# Mutating an antibody Fv against a DUF488 domain-containing protein

The target is a DUF488 domain-containing protein: MGVRVVQLGSPRAAGEGTRIGTVRRPPRGVPKERFAADGWYDVWYPNLAPSAETMKQGQGAETEAAWNAFVRKYRGEMKVPENDRTLDVLAALSHHADFSVGCYCDNEARCHRSVLRALLAEKGAVIAPAP

The starting Fv is: VH: QVQLVQSGAEVKKPGASVKVSCKASGYTSTSYINNWMRQAPGQGLEWMGWILAMRGKQTYADKFQGRVTFTLDTSISTAYMELSRLRSDDTAVYYCARIEFQNDDVEYWGQGTLVTVSS VL: DVVMTQSPLSLPVTLGQPASISCRSSQSLLYDGDIYKVHWYLQKPGQSPQLLIYLSSNRASGVPDRFSGSGSGTDFTLKISRVEAEDVGVYYCMQSFHSESTFGQGTKLEIK

This is the structural model for those sequences.
């Protein structure tokens, strides 16, 4: 049981469960008919994605300091009650169900899903290991 | 950021094949699609299909199914489009375009490759 | 296939005046929530197409705010609040909702 943190569009892991797309927009240019076959997501939940402004800061971060500024800003956005409580719910559900959250970029260490992993762990989520 | 540079113009005879390259320079990722379009002289844009980089999956427009192949060589950041059994009505400028899902407010287009099919 | 129909096909405009281009799809392009997979491109003379508007109403990076997009269901509009000389070219709408993407016929914008 547990929550996985995945790259959207990657092959599904055995027992991954529901894949939640925690991104601001669907994969532009990919037709709807291809979503299931291509492993994008089952449910779209943009509320846990960075805002457009914050996303641009993270994408442009060329130094550790700039990256840390992005992380602080995104964490602040996740403190608003709706997001904070959603993370509590996901953390609790991770003890009883299989599901995943994710984003598009290649390198987790420079993507908001690394911060989402940390936030869920801080809330007591069961984080499933990488396959 | 990313620039797409396509291979040069080609002149082909009917029945031949052409392979157009599209090299990405600068910062890139594997979370993207490459679209291929063409534009016949004096005509509008026509979508040919796309390739999903992460999984190497292609989708071809029905009109080109069986005649076109999209490939990627990720070691040199280059996409290829090969069109076989060329006809005179395949004369067009061929474009590659790229959408990176992380940076979807930008779309990169190559400069175009003129392919002329004449006997 | 989804047919994208543009109107007008030729659009002469006085410099500094507004311009409006419509695009109608043969099927609904609603993806999820209020997201529509319709995009607008400008092809300036002798150039490759460039993205102007994506997902019906979002300006692409670097596009001036005099460009705006709107619409829902099957009816979509590109507006230019004040046409400048650099806006000359052919405008295309495009749908990426269905498995085979399709472009409109193009609208040639000229300064009269």
């Amino acid at each position: 049981m547990g929550v996985r943190v995945v790259q959207l569009g990657s092959p599904r892991a055995a027992g991954e469960g529901t894949r939640i797309g925690t991104v601001r927009r669907p994969p532009r240019g990919v037709p709807k008919e291809r979503f299931a076959a291509d492993g994008w997501y089952d449910v779209w939940y943009p509320n846990l994605a960075p805002s457009a402004e914050t996303m641009k800061q993270g994408q442009g971060a060329e130094t550790e300091a700039a990256w840390n500024a992005f992380v602080r800003k995104y964490r602040g956005e996740m403190k608003v009650p709706e997001n904070d409580r959603t993370l509590d719910v996901l953390a609790a559900l991770s003890h009883h169900a299989d599901f995943s959250v994710g984003c598009y970029c290649d390198n987790e260490a420079r993507c908001h899903r690394s911060v989402l992993r940390a936030l869920l762990a801080e809330k007591g989520a069961v984080i499933a290991p990488a396959p | 950021q990313v620039q797409l540079v396509q291979s040069g113009a080609e002149v082909k005879k009917p029945g031949a094949s052409v392979k157009v390259s599209c090299k990405a320079s600068g910062y890139t990722s594997t979370s993207y699609i490459n679209n291929w379009m063409r534009q016949a002289p004096g005509q509008g844009l026509e979508w040919m299909g796309w390739i999903l980089a992460m999984r190497g999956k292609q989708t071809y427009a029905d009109k080109f199914q069986g005649r076109v192949t999209f490939t990627l060589d990720t070691s040199i950041s280059t996409a290829y489009m090969e069109l076989s059994r060329l006809r005179s009505d395949d004369t067009a400028v061929y474009y590659c375009a790229r959408i990176e899902f992380q940076n979807d407010d930008v779309e990169y287009w190559g400069q175009g490759t003129l392919v002329t099919v004449s006997s | 296939d989804v047919v994208m129909t543009q109107s007008p096909l030729s659009l002469p405009v006085t410099l500094g005046q507004p311009a409006s281009i419509s695009c109608r799809s043969s099927q609904s392009l609603l993806y999820d929530g209020d997201i529509y997979k319709v995009h607008w491109y400008l092809q300036k003379p002798g150039q490759s197409p460039q993205l102007l508007i994506y997902l019906s109403s979002n300006r692409a990076s670097g596009v001036p705010d005099r460009f705006s997009g709107s619409g829902s269901g099957t009816d979509f509009t590109l507006k230019i609040s004040r046409v400048e000389a650099e806006d000359v070219g052919v405008y295309y709408c495009m749908q990426s909702f269905h498995s085979e993407s399709t472009f409109g016929q193009g609208t040639k914008l000229e300064i009269k």

The site is mostly loop. Its centre runs from Arg25 to Pro31, followed by a short helix and a stretch bearing Asp38, Trp40 and Trp44. Gln7 to Ser10, Lys56, Gln59 and Tyr104 to Asp106 also contribute.

Antibody residues are marked VH or VL and numbered sequentially along each chain; unmarked residues are the target's. All structures and binding effects are computed estimates awaiting experimental confirmation. Each step mutates the incumbent, the best design so far.

## Step 1: VH p.Thr30Ser + p.Ser31Lys

In CDR-H1, VH Thr30 hydrogen-bonds to Asp106, and VH Ser31 to the Tyr104 backbone. By the model's reckoning, this variant is a weaker binder than the starting design, which stays.

VH Ser30 preserves the Asp106 bonds, while VH Lys31 gives up Tyr104 for Gln7 and Ser10, and VH Met54 loses Gln7 and Gly9. The long lysine may crowd CDR-H2, although neither mutation is tested alone.

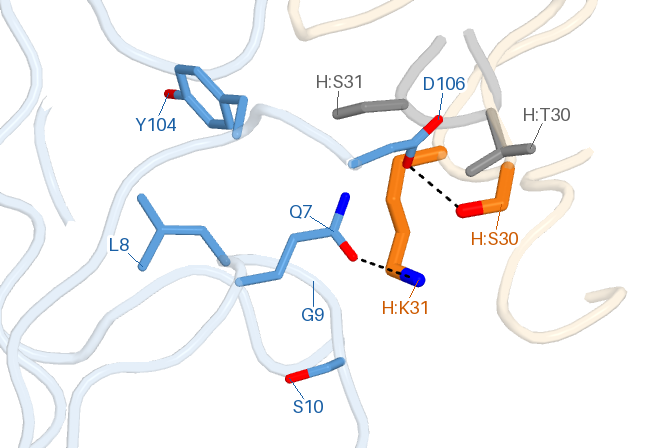
VH p.Thr30Ser + p.Ser31Lys near Gln7, Ser10, Tyr104 and Asp106, with old side chains gray, new ones orange and target residues blue. These views use one predicted model apiece and draw its polar contacts as dashes; only those that persist from model to model count as bonds in the text.

## Step 2: VH p.Val106Glu + VL p.Asn58Glu

VH Val106 in CDR-H3 only grazes Arg28, and VL Asn58 in CDR-L2 has no lasting partner. In the modelled complex, the pair enhances affinity and becomes the incumbent.

VL Glu58 forms salt bridges with Arg24 and Arg25, and the VH Glu106 backbone hydrogen-bonds to Arg28. Arg25 loses its bridge to VH Asp104 and its contacts with VL Tyr54. On balance, added negative charge seems to suit this arginine-rich loop.

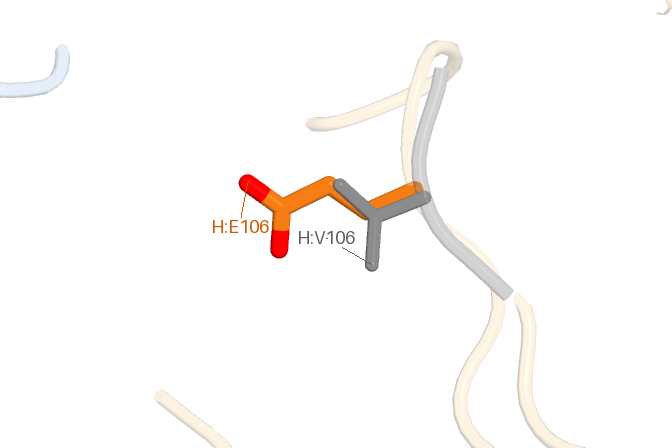
VH p.Val106Glu, with no target residue near enough to be drawn.

## Step 3: VH p.Thr59Asp + p.Asp105Phe

VH Thr59 in CDR-H2 hydrogen-bonds to Arg34, and VH Asp105 in CDR-H3 pairs with Lys56. Carrying these mutations, the Fv is predicted to bind worse than the incumbent, so both are dropped.

VH Asp59 gains a salt bridge to Arg34, and VH Phe105 lies against Arg25 through Arg28 and Tyr104. However, the Lys56 bridge goes, as do hydrogen bonds from VH Asn103 and VH Asp104. Accommodating the ring may distort CDR-H3.

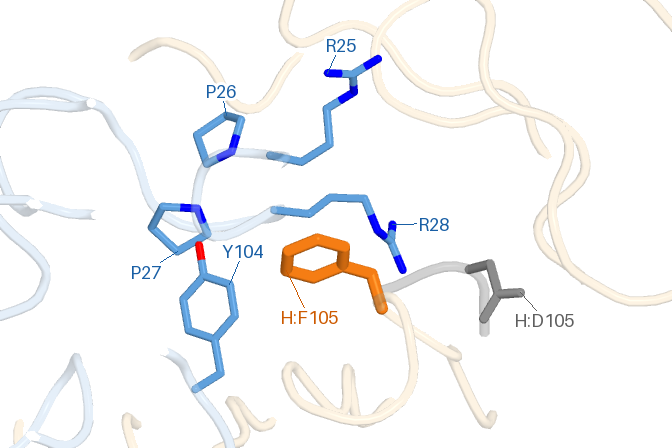
VH p.Asp105Phe beside Arg25 through Arg28 and Tyr104, with the old binder superposed on the new pose.

## Step 4: VH p.Ser31Asn + p.Met54Leu + VL p.Phe97Tyr

VH Ser31 bonds to the Tyr104 backbone, VH Met54 covers Gln7, Gly9 and Ser10, and VL Phe97 in CDR-L3 rests on Lys32. The resulting Fv is expected to be a stronger binder, and takes over as incumbent.

VH Asn31 bonds to the backbones of both Leu8 and Tyr104 and touches Trp40. VH Leu54 retains Gly9 and Ser10, and VL Tyr97 retains Lys32. A short amide linking two target loops is an attractive explanation, but the three mutations share the credit.

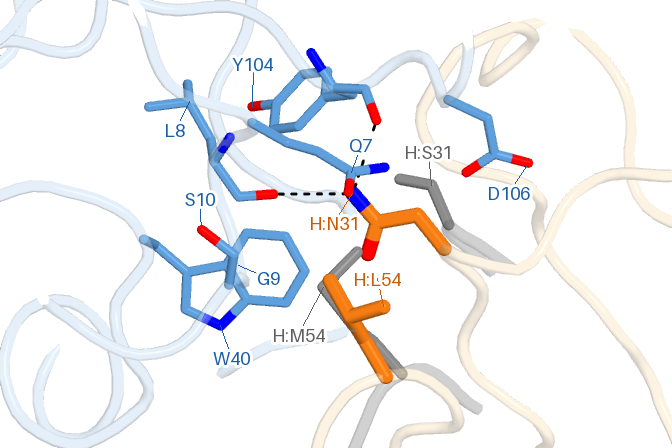
VH p.Ser31Asn + p.Met54Leu among Gln7 through Ser10, Trp40 and Tyr104.

## Step 5: VH p.Leu52Phe + p.Asn103Asp

VH Leu52 in CDR-H2 sits against Asp38 and Trp40, while VH Asn103 in CDR-H3 brushes Gln59. Predicted affinity comes out flat, and the incumbent stands.

VH Phe52 additionally reaches Gly9, and VH Asp103 meets Met55 and forms a salt bridge with Arg24. The contacts do not explain why these additions bring no gain.

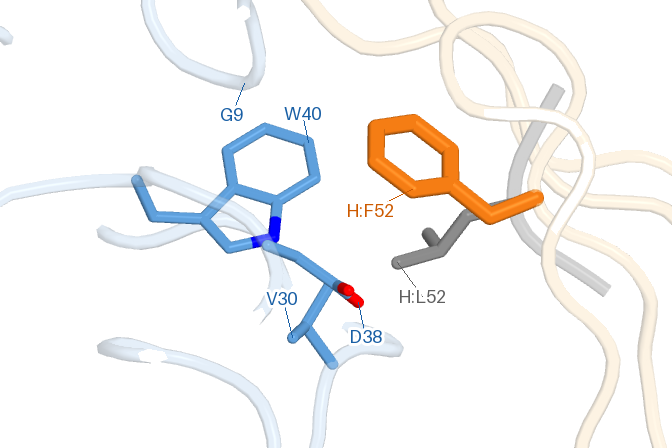
VH p.Leu52Phe with Gly9, Val30, Asp38 and Trp40.

## Step 6: VH p.Asn103Asp + VL p.Asp32Leu

VH Asn103 again starts in marginal contact with Gln59, and VL Asp32 in CDR-L1 leans on Trp44. With this pair, the model suggests, the Fv binds less avidly, so neither is kept.

This time VH Asp103 touches Met55 and bonds to His112, while VL Leu32 stays on Trp44. Since the VH mutation was tolerated in step 5, VL position 32 may prefer a polar residue, though the aspartate's different partners blur the comparison.

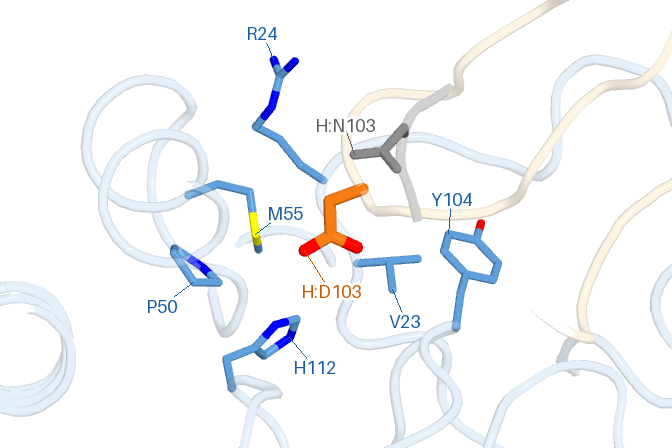
VH p.Asn103Asp near Arg24, Met55 and His112, with the old binder superposed on the new pose.

## Step 7: VH p.Thr59Arg + p.Asp104Asn + VL p.Tyr31Trp

VH Thr59 bonds to Arg34, and the VH Asp104 backbone to Arg28. VL Tyr31 nestles among Pro26, Lys32, Phe35 and Trp44 and hydrogen-bonds to Tyr41. The model rates this variant about as good a binder as the incumbent, which remains.

VH Arg59 has no stable contact, and VL Trp31 trades Tyr41 and Trp44 for Pro31. VH Asn104 adds bonds to the Pro26 and Arg28 backbones, so gains and losses may cancel.

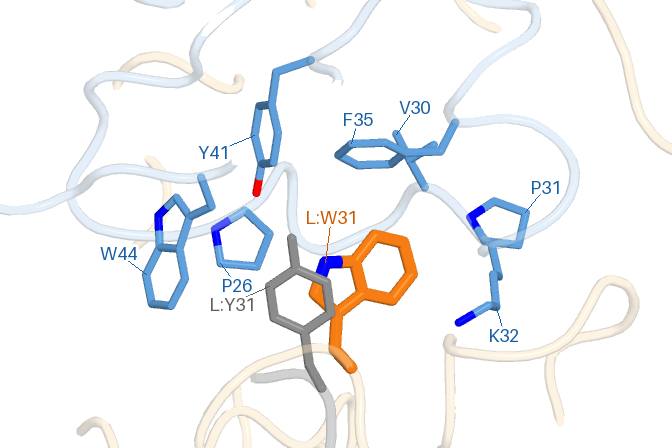
VL p.Tyr31Trp amid Pro26, Pro31, Lys32, Phe35, Tyr41 and Trp44.

## Step 8: VH p.Lys57Phe + p.Gln102Arg + p.Glu106Gln

VH Lys57 in CDR-H2 pairs with Asp38 and bonds to the Ala37 backbone. In CDR-H3, VH Gln102 contacts Gln59, Cys105 and Asp106, and VH Glu106 bonds to Arg28. In the computed complex, the change is affinity-neutral and is not adopted.

VH Phe57 lies against Asp38 without the polar bonds, and VH Arg102 loses Asp106. Both CDR-H3 replacements keep their main-chain bonds, to Gln59 and Arg28, which may explain the tolerance there.

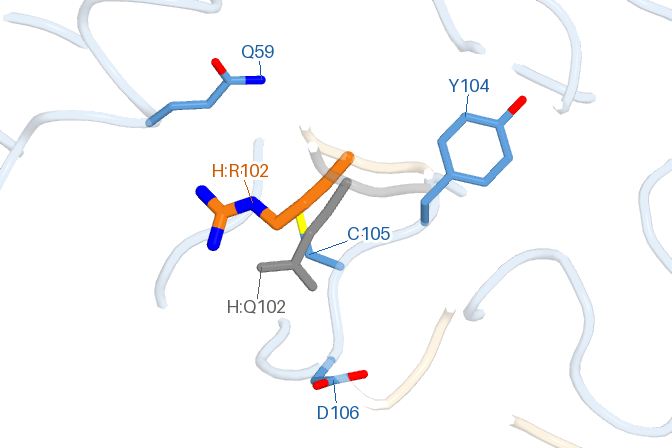
VH p.Gln102Arg beside Gln59, Tyr104, Cys105 and Asp106.

## Step 9: VH p.Asn31Gln + p.Gln102Ser

VH Asn31 links the Leu8 and Tyr104 backbones, while VH Gln102 touches Gln59, Cys105 and Asp106. Carrying both mutations, the Fv is predicted to bind far worse, and the incumbent holds.

VH Gln31, one methylene longer, keeps the Leu8 bond but now merely presses against Tyr104. VH Ser102 retains only its main-chain bond to Gln59. Loosening two holds on the Tyr104 to Asp106 loop at once plausibly accounts for the large loss.

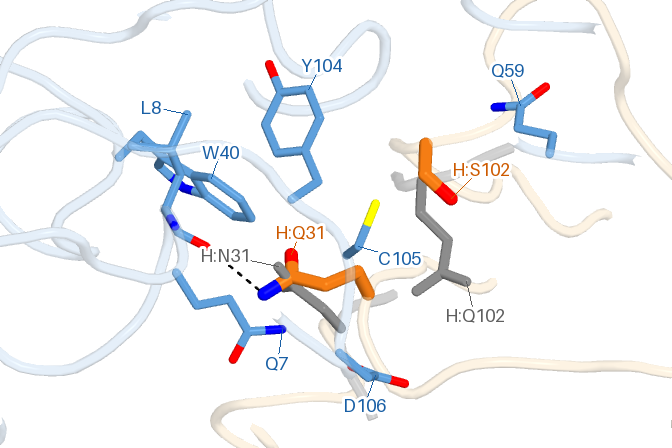
VH p.Asn31Gln + p.Gln102Ser with Leu8, Trp40, Gln59 and Tyr104 through Asp106.

## Step 10: VH p.Ile33Leu + VL p.Lys37Met

VH Ile33 in CDR-H1 rests on Gly29, and VL Lys37 in CDR-L1 bonds to the Pro27 and Val30 backbones. With these mutations, the Fv is expected to bind more avidly, and both are carried forward.

VH Leu33 still covers Gly29, whose backbone gains a bond from VH Trp50. VL Met37 only skims Val30 and Phe35. Removing a positive charge beside a basic loop may help, or leucine may seat that loop better; the two cannot be separated here.

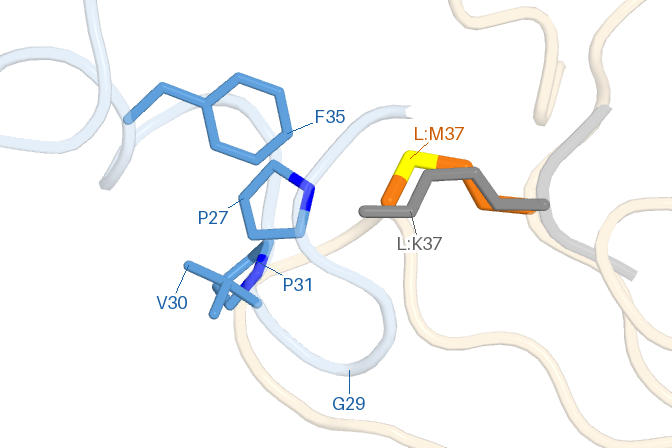
VL p.Lys37Met near Pro27, Gly29, Val30 and Phe35.

## Step 11: VH p.Gln102Ala + p.Asn103His + p.Asp104Pro

VH Gln102 contacts Gln59, Cys105 and Asp106, VH Asn103 grazes Gln59, and VH Asp104 bonds to Arg28. Computed affinity stays level, leaving the incumbent in place.

VH Ala102 keeps Gln59 and Cys105, VH His103 settles on Gln59, and VH Pro104 preserves the Arg28 bond. This stretch apparently works largely through its backbone. The bridge from VH Asp105 to Lys56 disappears, so its loss alone is unlikely to explain step 3.

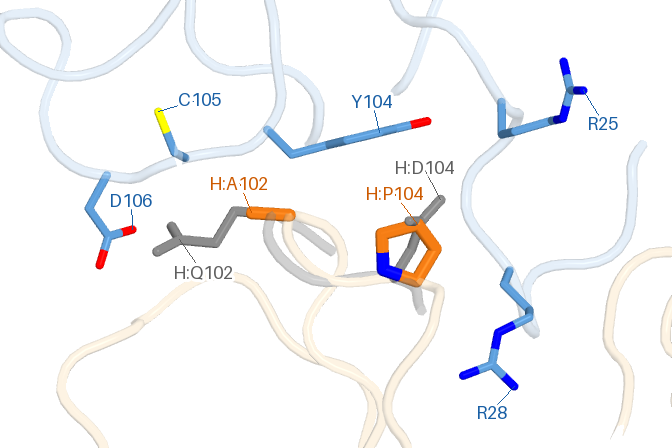
VH p.Gln102Ala + p.Asp104Pro with Arg25, Arg28 and Tyr104 through Asp106.

## Step 12: VH p.Gln102Ala + p.Asn103His + VL p.Asp32Gln

The two VH residues start with the same contacts around Gln59, and VL Asp32 lies on Trp44. In the prediction, this Fv is much the same binder as the incumbent, which is retained.

VH Ala102 and VH His103 behave as before, and VL Gln32 keeps Trp44. Set beside the leucine of step 6, this suggests that polarity matters more than charge at VL position 32.

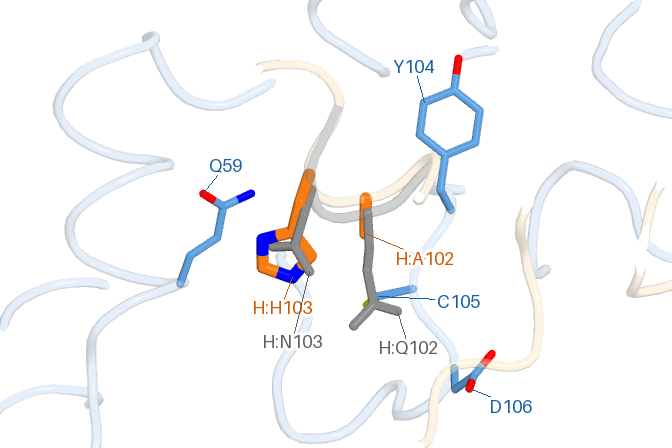
VH p.Gln102Ala + p.Asn103His beside Gln59 and Tyr104 through Asp106.

## Step 13: VH p.Gln102Ala + p.Asp104Pro + VL p.Val38Leu

VH Gln102 and VH Asp104 make main-chain bonds to Gln59 and Arg28, while VL Val38 in CDR-L1 has no persistent target contact. By the model's reckoning, the variant roughly matches the incumbent and does not replace it.

Both bonds survive, the Lys56 bridge goes again, and VL Leu38 finds no partner. Proline presumably fits because its carbonyl can still accept a hydrogen bond.

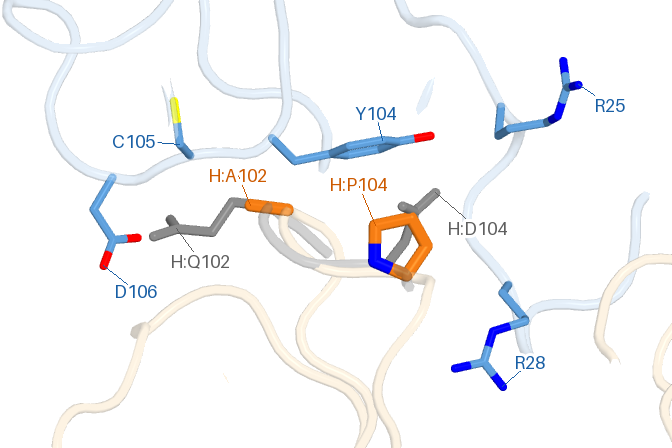
VH p.Gln102Ala + p.Asp104Pro near Arg25, Arg28, Cys105 and Asp106.

## Step 14: VL p.Gly33Asn + p.Ile35Val

In CDR-L1, VL Gly33 has no regular partner, and VL Ile35 lies against Arg25, Pro26 and Trp44. For the modelled complex, the pair is affinity-neutral and is left out.

VL Asn33 adds no contact, and the smaller VL Val35 loses only Arg25. Covering Pro26 and Trp44 seems sufficient.

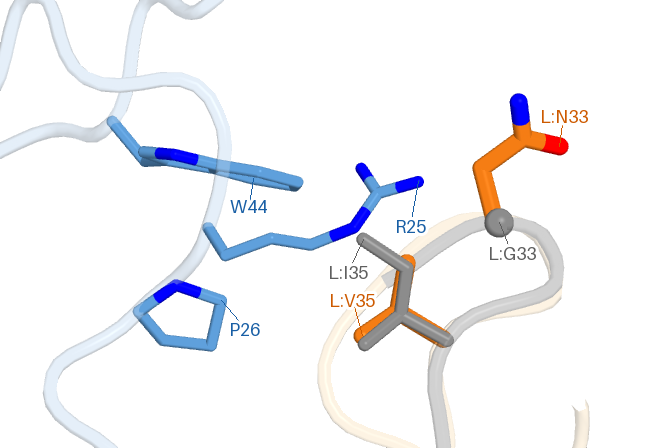
VL p.Gly33Asn + p.Ile35Val with Arg25, Pro26 and Trp44.

## The final design and what the target wants

The best design comes from step 10 and is predicted to bind far better than the start, with a confidently modelled interface. It carries VH p.Ser31Asn + p.Ile33Leu + p.Met54Leu + p.Val106Glu and VL p.Lys37Met + p.Asn58Glu + p.Phe97Tyr.

Its sequence is: VH: QVQLVQSGAEVKKPGASVKVSCKASGYTSTNYLNNWMRQAPGQGLEWMGWILALRGKQTYADKFQGRVTFTLDTSISTAYMELSRLRSDDTAVYYCARIEFQNDDEEYWGQGTLVTVSS VL: DVVMTQSPLSLPVTLGQPASISCRSSQSLLYDGDIYMVHWYLQKPGQSPQLLIYLSSERASGVPDRFSGSGSGTDFTLKISRVEAEDVGVYYCMQSYHSESTFGQGTKLEIK

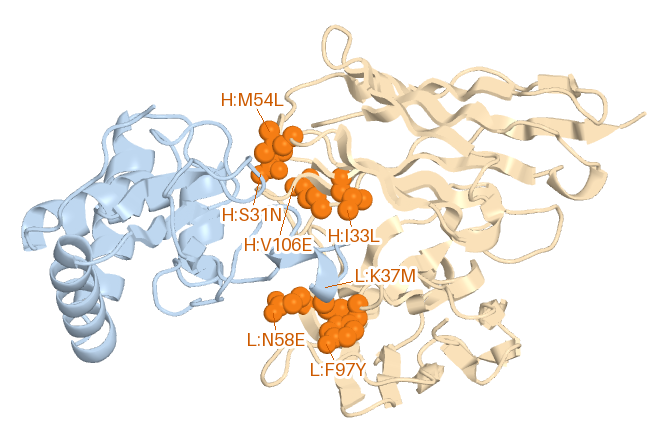
The final complex, with the target pale blue, the binder pale orange and side chains that differ from the start as orange spheres.

The predictions favor acidic residues around the target's basic loop, with VL Glu58 facing Arg24 and Arg25 and VH Glu107 facing Arg28. They also favor a short amide at VH position 31, bridging Leu8 and Tyr104, leucines at VH positions 33 and 54, and an uncharged VL Met37. These gains came in groups, so individual roles remain inferences.

Aromatics provide much of the packing: VH Trp50 on Pro31, VH Phe101 among Pro27, Val30, Trp40 and Tyr104, and VL Tyr31 and VL Tyr97 around Lys32. VH positions 102, 104 and 106 bond through their backbones and tolerate some variety.

The predictions argue against combinations that put a long side chain at VH position 31, a bulky ring at VH position 105 or a hydrophobic residue at VL position 32, and most strongly against weakening both VH holds on the Tyr104 to Asp106 loop together.